Scientist: The target is thymidylate kinase from Butyricicoccus pullicaecorum: MFIAIDGPDGSGKTTLAKSLVDQWNSEGTAAIYTCEPTYDSEPGRQLRQMMRSGEILDIYAFADLFVEDRKEHIRTLIMPAITQGEVVVCDRYKYSALAYQQLQGVDADYLIEKNRTCLIPDFIFILMPQDPEVLCQRIARRGQARDVFEERDFLQRTLSCYEKLPEYFPKEKIFFLNAEDTTEENIQRIKKIIAG

The starting design is a 90-residue minibinder: MEKLKDMSDEELIDLLMDKLEDAVEGKNNKDNIKEDMEVARKLAARLSKQIKSDDLTPEEKKKLFRKYVFLQMVLFFFESFFDDDDDDDD

The predicted pose of the binder on its target:
């Protein structure tokens, strides 16, 4: 079984994904945590080289390299683990690409098409706040008192992109979870949804 | 970390890419990753301030915003090293 957990920065999705994997393993279900981007593929090396240039030469070239990093991740880790009967919980997947790279100016249709052959998760959980200010405050607490107003517009734009994911992938099993709920509440909701 | 304020954007990017390579190779621990995230956040804050400046053309702001989004995507990798048992970055 392949599960994606995605969402904006500060939503708590990494904690949720790791805790879900830990609970499954404690219950005797073999499960692994992984994340994207990996940066440890050959495309990941190329991404790092483009970053050192100090400029994005082509935002579509970046988009393509992130897709190739994903395909390598599927080939080397996700598909082998699923084939051996493990549950894979992937922290961020193609949904992050839609949410963030559109803001760079990459067309949504391009991102959808480039990811068309990527493995589709059995379930996709998007951790979204009811009140975006909750995420702004969590993010501000992590760093030295950054100007939270400078970050709000970016957060709102990413949230708008995440909300449209069911429109972009209408045949995929996308579920929205409340980032303001506890990790345990969200784990129980995930388990209930998976059970049918 | 006082050294970071004297570094150019390009120097911070180079430093961050060295740190990312080390993390990918498994050479870093959680404490070092917190420092790596601070480098990325300082650069992102610097770019955000420049993007809001009236001194730049729309095209210059667009290029900076593309870098800003990219830095957020670099932060995704570093975020994977933390869970509930990791404290706040205070």

How does it sit?

Colleague: The structures and binding changes are all computed, not measured. The binder's fourth helix lies against target Phe66, Tyr100, Gln104 and Phe154. Its second helix covers target Arg48, Met51 and Arg52, and its third approaches target Glu150.

Scientist: Take Ile13→Arg/Glu79→Arg/Phe81→Leu. Ile13 grazes target Met51 and Arg52, and Phe81 grazes target Lys18. Glu79 pairs with target Lys13, Arg92 and Arg142 but sits near Asp9. Does this strengthen the hold?

Colleague: No, predicted binding stays roughly where it was, so the start remains the incumbent. Arg13 hydrogen-bonds to the backbone of target Arg52, and Leu81 has no steady partner. Arg79 pairs with target Asp9 but faces positive Arg142, so gains and losses may cancel.

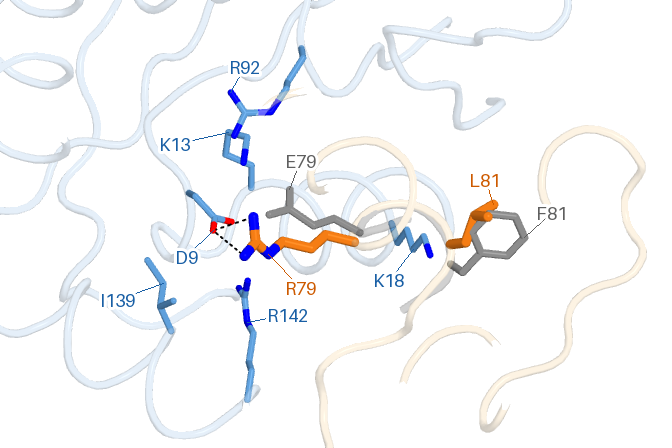
Glu79→Arg/Phe81→Leu near target Asp9, Lys18, Arg92 and Arg142, with old side chains gray, new ones orange and target residues blue. Each close-up shows one of several predicted models, with close polar atoms joined by dashes; the text goes by what most predictions agree on, which may be fewer bonds.

Scientist: Evaluate Asp14→Tyr/Glu21→Gln/Ala45→Arg/Arg66→Tyr: better, worse or equivalent? Both acids pair with target Arg52, Ala45 is free, and Arg66 contacts target Ile59 and Gln104.

Colleague: A far worse binder in the prediction, with no reliable placement on the target. Removing two partners of target Arg52 could contribute, though no mutation is tested alone.

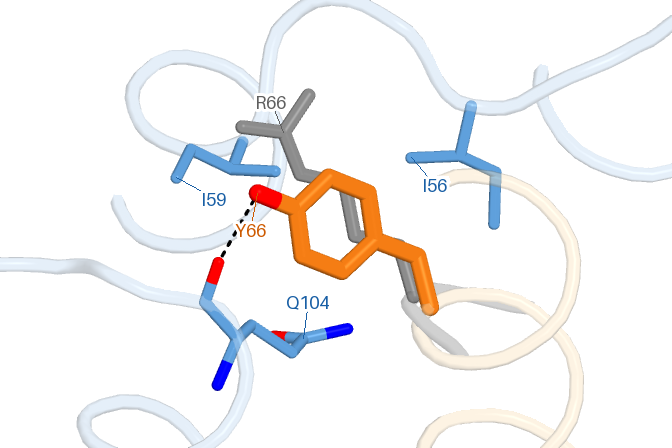
Arg66→Tyr beside target Ile56, Ile59 and Gln104.

Scientist: Asp14→Thr/Glu21→Arg/Lys49→Asp changes those same acids, plus a lysine with no steady contact. Is it true that this binds more poorly than the incumbent?

Colleague: Yes, predicted binding is far poorer, and the model cannot settle on a complex. Arg21 would bring positive charge toward target Arg48 and Arg52, where repulsion is plausible.

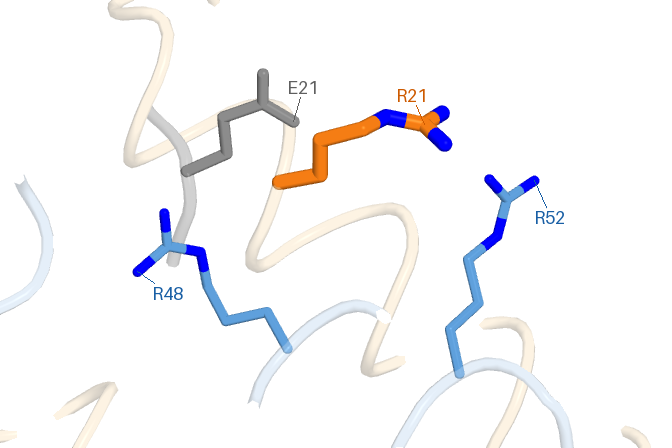
Glu21→Arg beside target Arg48 and Arg52.

Scientist: Could Met17→Val/Lys52→Asp/Phe76→Met/Asp83→Asn boost binding? Met17 rests on target Arg48, Met51 and Arg52, Lys52 on target Glu150, and Phe76 on target Pro37, Arg92 and Tyr100. Asp83 brushes target Thr15 and Lys18.

Colleague: No, it is expected to reduce binding. Val17 and Asn83 keep the same neighbours, but Met76 loses target Pro37, and Asp52 puts an acid beside target Glu150. Poorer packing and repulsion may both matter.

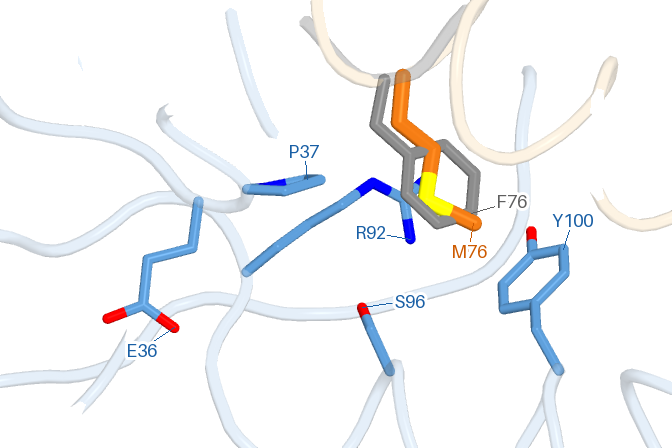
Phe76→Met among target Pro37, Arg92 and Tyr100.

Scientist: Characterise Leu20→Val/Lys42→Gln/Met73→Asn/Phe77→Tyr. Leu20 lies on target Tyr39 and Arg48, Met73 on target Phe66, Tyr100 and Gln101, and Phe77 on target Thr38 and Tyr39. Lys42 is free.

Colleague: Strongly unfavourable in the model, which finds no convincing bound arrangement. A short, polar asparagine probably suits that aromatic pocket less than methionine does, although the other mutations could share the blame.

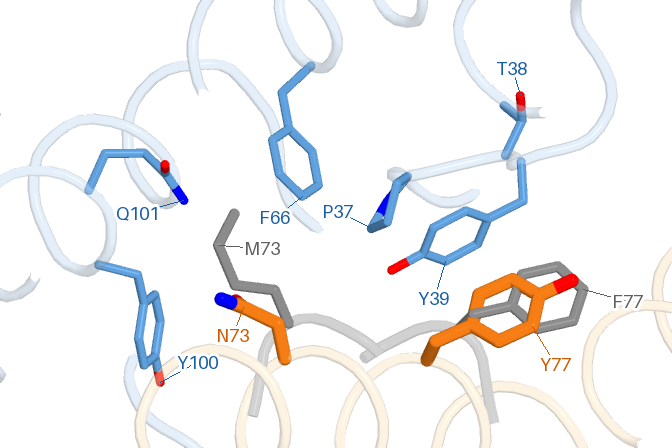
Met73→Asn/Phe77→Tyr near target Tyr39, Phe66, Tyr100 and Gln101.

Scientist: Does Leu20→His/Phe81→Thr/Asp84→Asn/Asp89→Glu tighten binding? Leu20 covers target Tyr39 and Arg48, and Asp84 meets target Thr15. Phe81 and Asp89 only skim target Lys18 and Arg141, respectively.

Colleague: No, predicted binding gets much weaker, without a trustworthy structure to inspect. Leu20 has now changed in two poor variants, hinting that its hydrophobic shape matters.

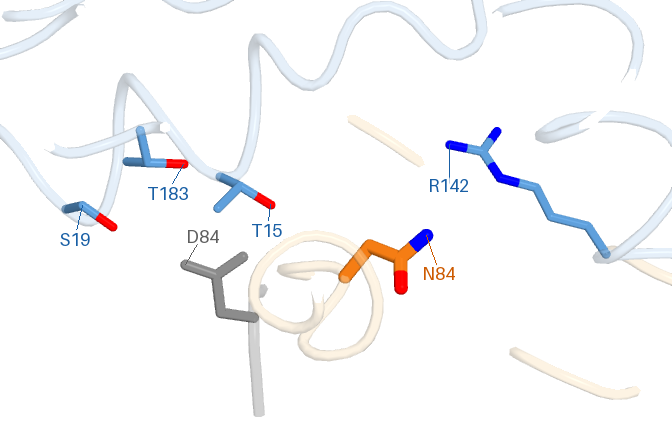
Asp84→Asn, overlaid on the earlier design's pose, near target Thr15, Ser19 and Arg142.

Scientist: How would you rate Asp14→Asn/Arg41→His/Phe76→Tyr? Asp14 pairs with target Arg52, Arg41 sits near the similarly charged target Arg142, and Phe76 nestles against target Pro37, Arg92 and Tyr100.

Colleague: A much worse binder, by prediction. The binder shifts, Asn14 scarcely reaches target Arg52, and His41 meets target Gly143. Tyr76 trades target Pro37 for Asp9, so perhaps that pocket accommodates the added hydroxyl poorly.

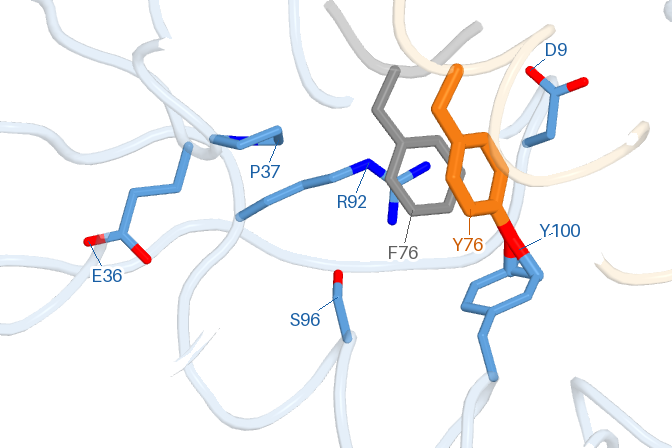
Phe76→Tyr among target Asp9, Pro37, Arg92 and Tyr100.

Scientist: In Ile13→Val/Arg66→Met/Gln72→Ile/Val74→Leu, Ile13 starts out grazing target Met51 and Arg52, and Arg66 bonding to target Gln104. Gln72 touches target Phe154, and Val74 target Met51. Would I be right to expect poorer binding?

Colleague: Yes, the computed binding is far poorer. Val13 remains marginal, Ile72 keeps target Phe154, and Leu74 adds target Tyr39. Met66 cannot make the side-chain hydrogen bond to the backbone of target Gln104, and binder Met73 loses its bond to target Tyr39. Those polar losses may contribute.

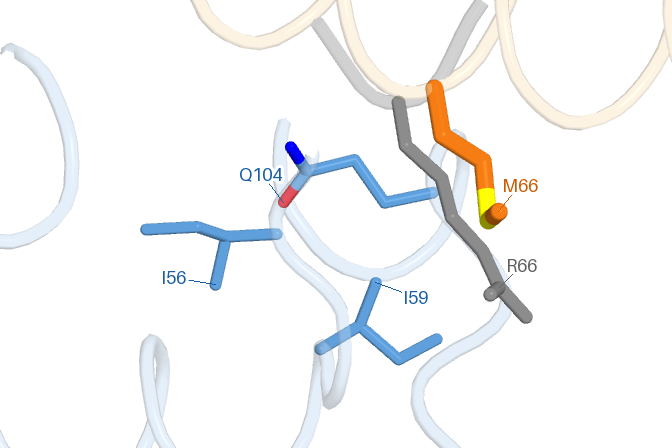
Arg66→Met beside target Ile56, Ile59 and Gln104.

Scientist: Could Ile13→Tyr/Phe70→Gly/Gln72→Tyr/Asp84→Asn raise affinity? Ile13 skims target Met51 and Arg52, while Phe70 presses on target Ile56, Phe62 and Phe66. Gln72 meets target Phe154, and Asp84 target Thr15.

Colleague: Yes, it likely boosts predicted binding, and this becomes the incumbent. Tyr13 rests on target Met51 and bonds to its backbone, Tyr72 spans target Asp9, Tyr100 and Phe154, and Asn84 reaches target Lys18 and Asp22. Binder Glu21 switches to target Arg48, and Asp14 loses its salt bridge. The tyrosines' broad rings may outweigh the packing Gly70 gives up, but no mutation can be credited alone.

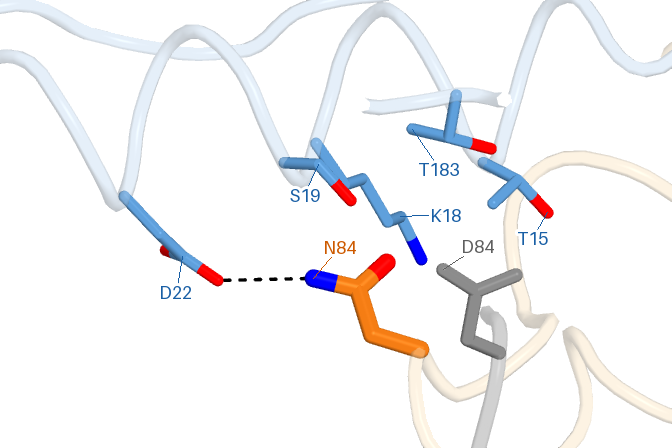
Asp84→Asn near target Thr15, Lys18 and Asp22.

Scientist: On that design, what is the effect of Asp14→Ser/Glu38→Gln/Tyr68→Lys? Asp14 retains a hydrogen bond to target Arg52, Glu38 touches target Gly143, and Tyr68 contacts target Glu151 and Phe154.

Colleague: Favourable: modelled binding improves, making this the incumbent. Ser14 and Gln38 make only glancing contacts. Lys68 forms a salt bridge with target Glu151 while still lying on Phe154, and binder Lys52 gains one with target Glu150. Matching this acidic patch plausibly helps, and Asp14 may have become dispensable once its salt bridge was gone.

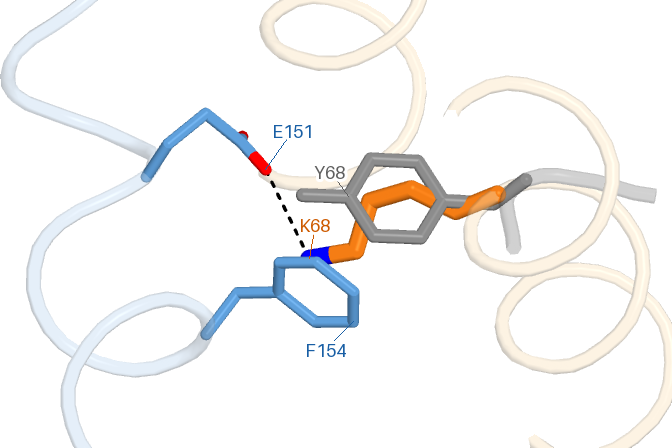
Tyr68→Lys beside target Glu151 and Phe154.

Scientist: Does Tyr13→Leu/Leu20→Ile/Lys49→Tyr/Asp87→Asn strengthen the grip? Tyr13 holds target Met51, Leu20 lies on target Arg48, Lys49 pairs with target Asp147, and Asp87 is free.

Colleague: No, predicted binding falls sharply, so the incumbent stays. Ile20 keeps its partner and Asn87 hardly engages. Leu13 loses the backbone bond to target Met51, and Tyr49 loses the salt bridge, either of which could be costly.

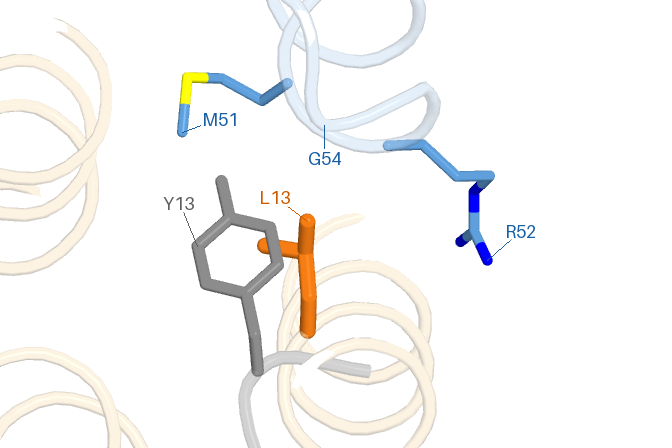
Tyr13→Leu beside target Met51, Arg52 and Gly54.

Scientist: Is Lys49→Arg/Val74→Ala/Asp83→Asn better, worse or equivalent? Lys49 contacts target Asp147 and Glu150, Val74 touches target Met51, and Asp83 brushes target Lys18.

Colleague: It is predicted to be a worse binder. Arg49 keeps the salt bridge but leaves target Glu150, Ala74 still meets target Met51, and Asn83 has no steady contact. Slightly thinner packing might matter, but these contacts offer no clear explanation.

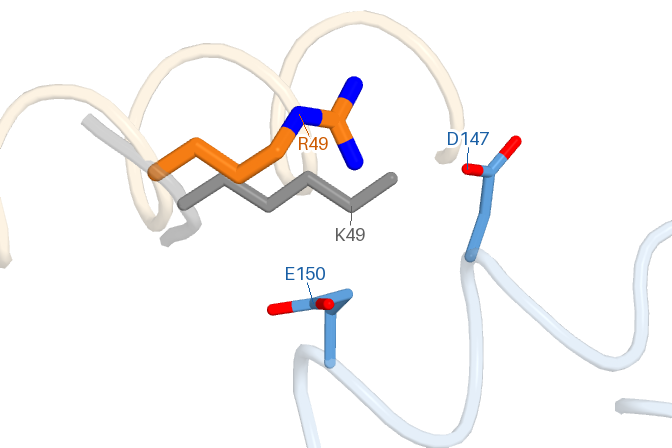
Lys49→Arg beside target Asp147 and Glu150.

Scientist: Is it true that Phe65→Leu/Arg66→His/Asp89→Glu trails the incumbent? Phe65 covers target Leu103, Phe154 and Arg157, Arg66 holds target Ile59 and Gln104, and Asp89 is free.

Colleague: No, predicted binding is comparable, and the incumbent stands. Leu65 makes only light contact and Glu89 stays free. His66 bonds to the backbones of target Ile56 and Gln104, preserving a polar link that methionine could not, which may offset the lost packing.

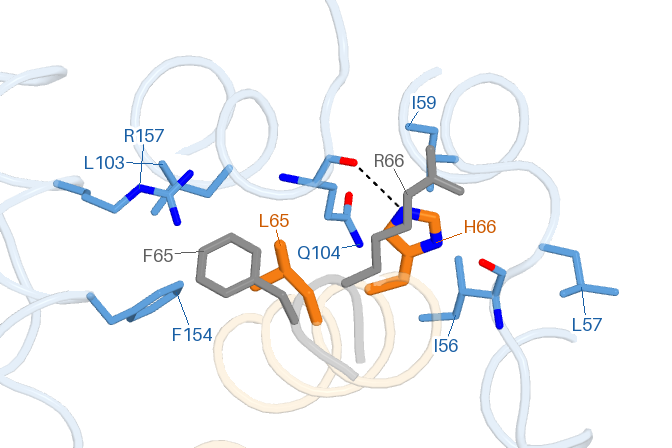
Phe65→Leu/Arg66→His near target Ile56, Leu103, Gln104 and Phe154.

Scientist: Could Ala45→Asn/Phe65→His/Ser80→Val/Asn84→Gln improve binding? Ala45 touches target Asp147, Phe65 covers target Leu103, Phe154 and Arg157, Ser80 grazes target Cys35 and Tyr39, and Asn84 meets target Lys18.

Colleague: No, the model suggests reduced binding. Asn45 and His65 bond to the backbones of target Asp147 and Leu103, respectively, and Val80 settles on target Cys35. However, Gln84 leaves target Lys18, binder Tyr72 leaves target Tyr100, and binder Arg66 loses a bond to target Gln104. The new bonds apparently do not compensate.

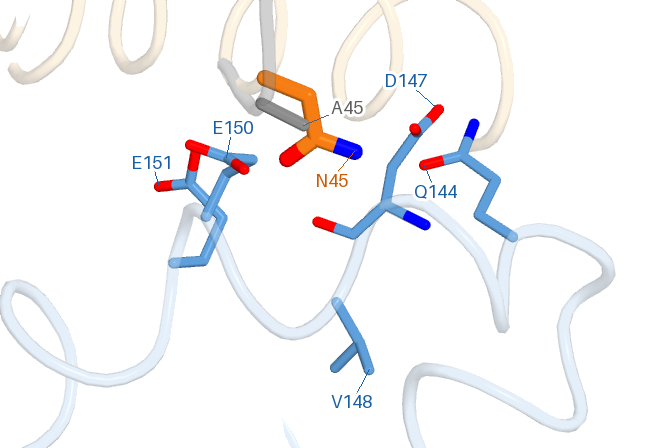
Ala45→Asn near target Asp147, Glu150 and Glu151.

Scientist: Characterise Ser14→Gly/Ser48→Lys/Val69→Ala/Phe76→Leu. Ser14 skims target Arg52, and Ser48 bonds to target Glu151. Val69 sits among target Tyr100, Leu103, Gln104 and Phe154, and Phe76 among target Pro37, Arg92, Ser96 and Tyr100.

Colleague: Very unfavourable: predicted binding suffers badly, and no dependable complex emerges. Shrinking two central hydrophobic side chains could leave gaps, and glycine may destabilise the binder's helix.

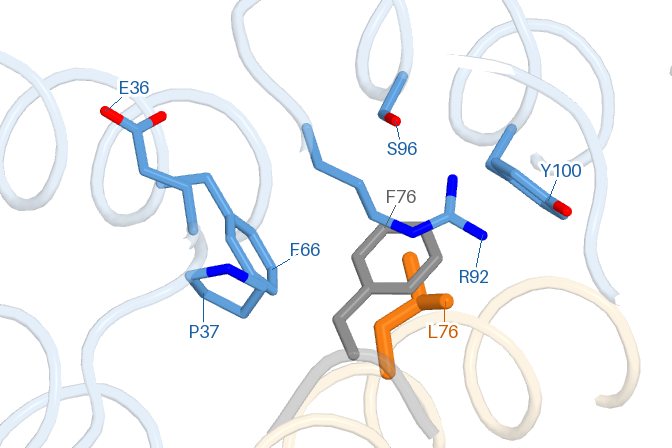
Phe76→Leu among target Pro37, Arg92, Ser96 and Tyr100.

Scientist: Does Met17→Phe/Val24→Leu/Lys52→Ser/Asn84→His strengthen binding? Met17 lies on target Met51 and Arg52, and Val24 on target Tyr39 and Arg48. Lys52 pairs with target Glu150, and Asn84 meets target Lys18.

Colleague: No, it is predicted to be much weaker. Leu24 keeps its neighbours, His84 moves to target Thr15, and Ser52 forfeits the salt bridge. Phe17 and binder Tyr13 both lose target Met51, suggesting that the bulkier ring disturbs this patch.

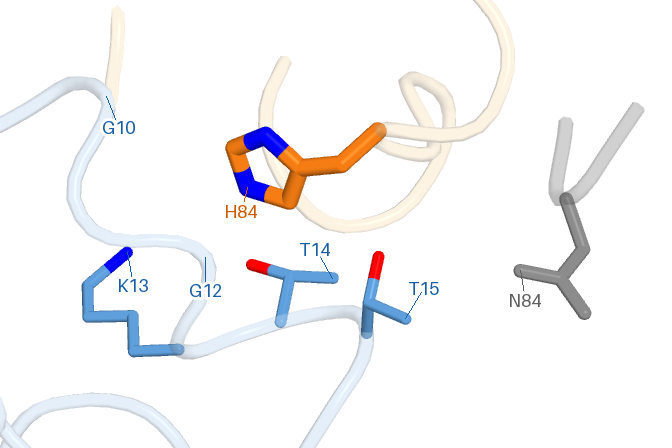
Asn84→His near target Lys13, Thr14 and Thr15, with the old binder overlaid on the new pose.

Scientist: Which design comes out best overall?

Colleague: The one combining Ile13→Tyr/Phe70→Gly/Gln72→Tyr/Asp84→Asn with Asp14→Ser/Glu38→Gln/Tyr68→Lys. It has a confidently modelled interface and is predicted to bind better than the start: MEKLKDMSDEELYSLLMDKLEDAVEGKNNKDNIKEDMQVARKLAARLSKQIKSDDLTPEEKKKLFRKKVGLYMVLFFFESFFDNDDDDDD

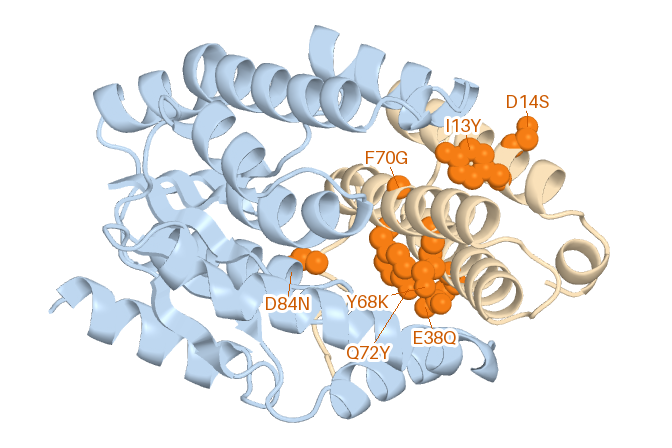
The whole final complex, with the target pale blue, the binder pale orange and side chains that differ from the start as orange spheres.

Scientist: So what does this target want from a binder?

Colleague: Every trial combines mutations, so single positions remain inferences. The predictions favour a hydrophobic core of binder Val69, Tyr72, Met73, Phe76 and Phe77, facing the target surface from Pro37 and Tyr39 to Tyr100 and Phe154. Binder position 66 seems to need a hydrogen-bond donor for the backbone of target Gln104.

On one flank, they favour binder Tyr13, Met17 and Leu20 against target Met51 and Arg48, with binder Asp18 and Glu21 pairing with target Arg52 and Arg48. On the other, they favour lysines at binder positions 49, 52 and 68, opposite target Asp147, Glu150 and Glu151.

They argue against removing or reversing those charges, shrinking binder Val69, putting a short polar residue at 73, or replacing Leu20 or Phe76, even with close relatives.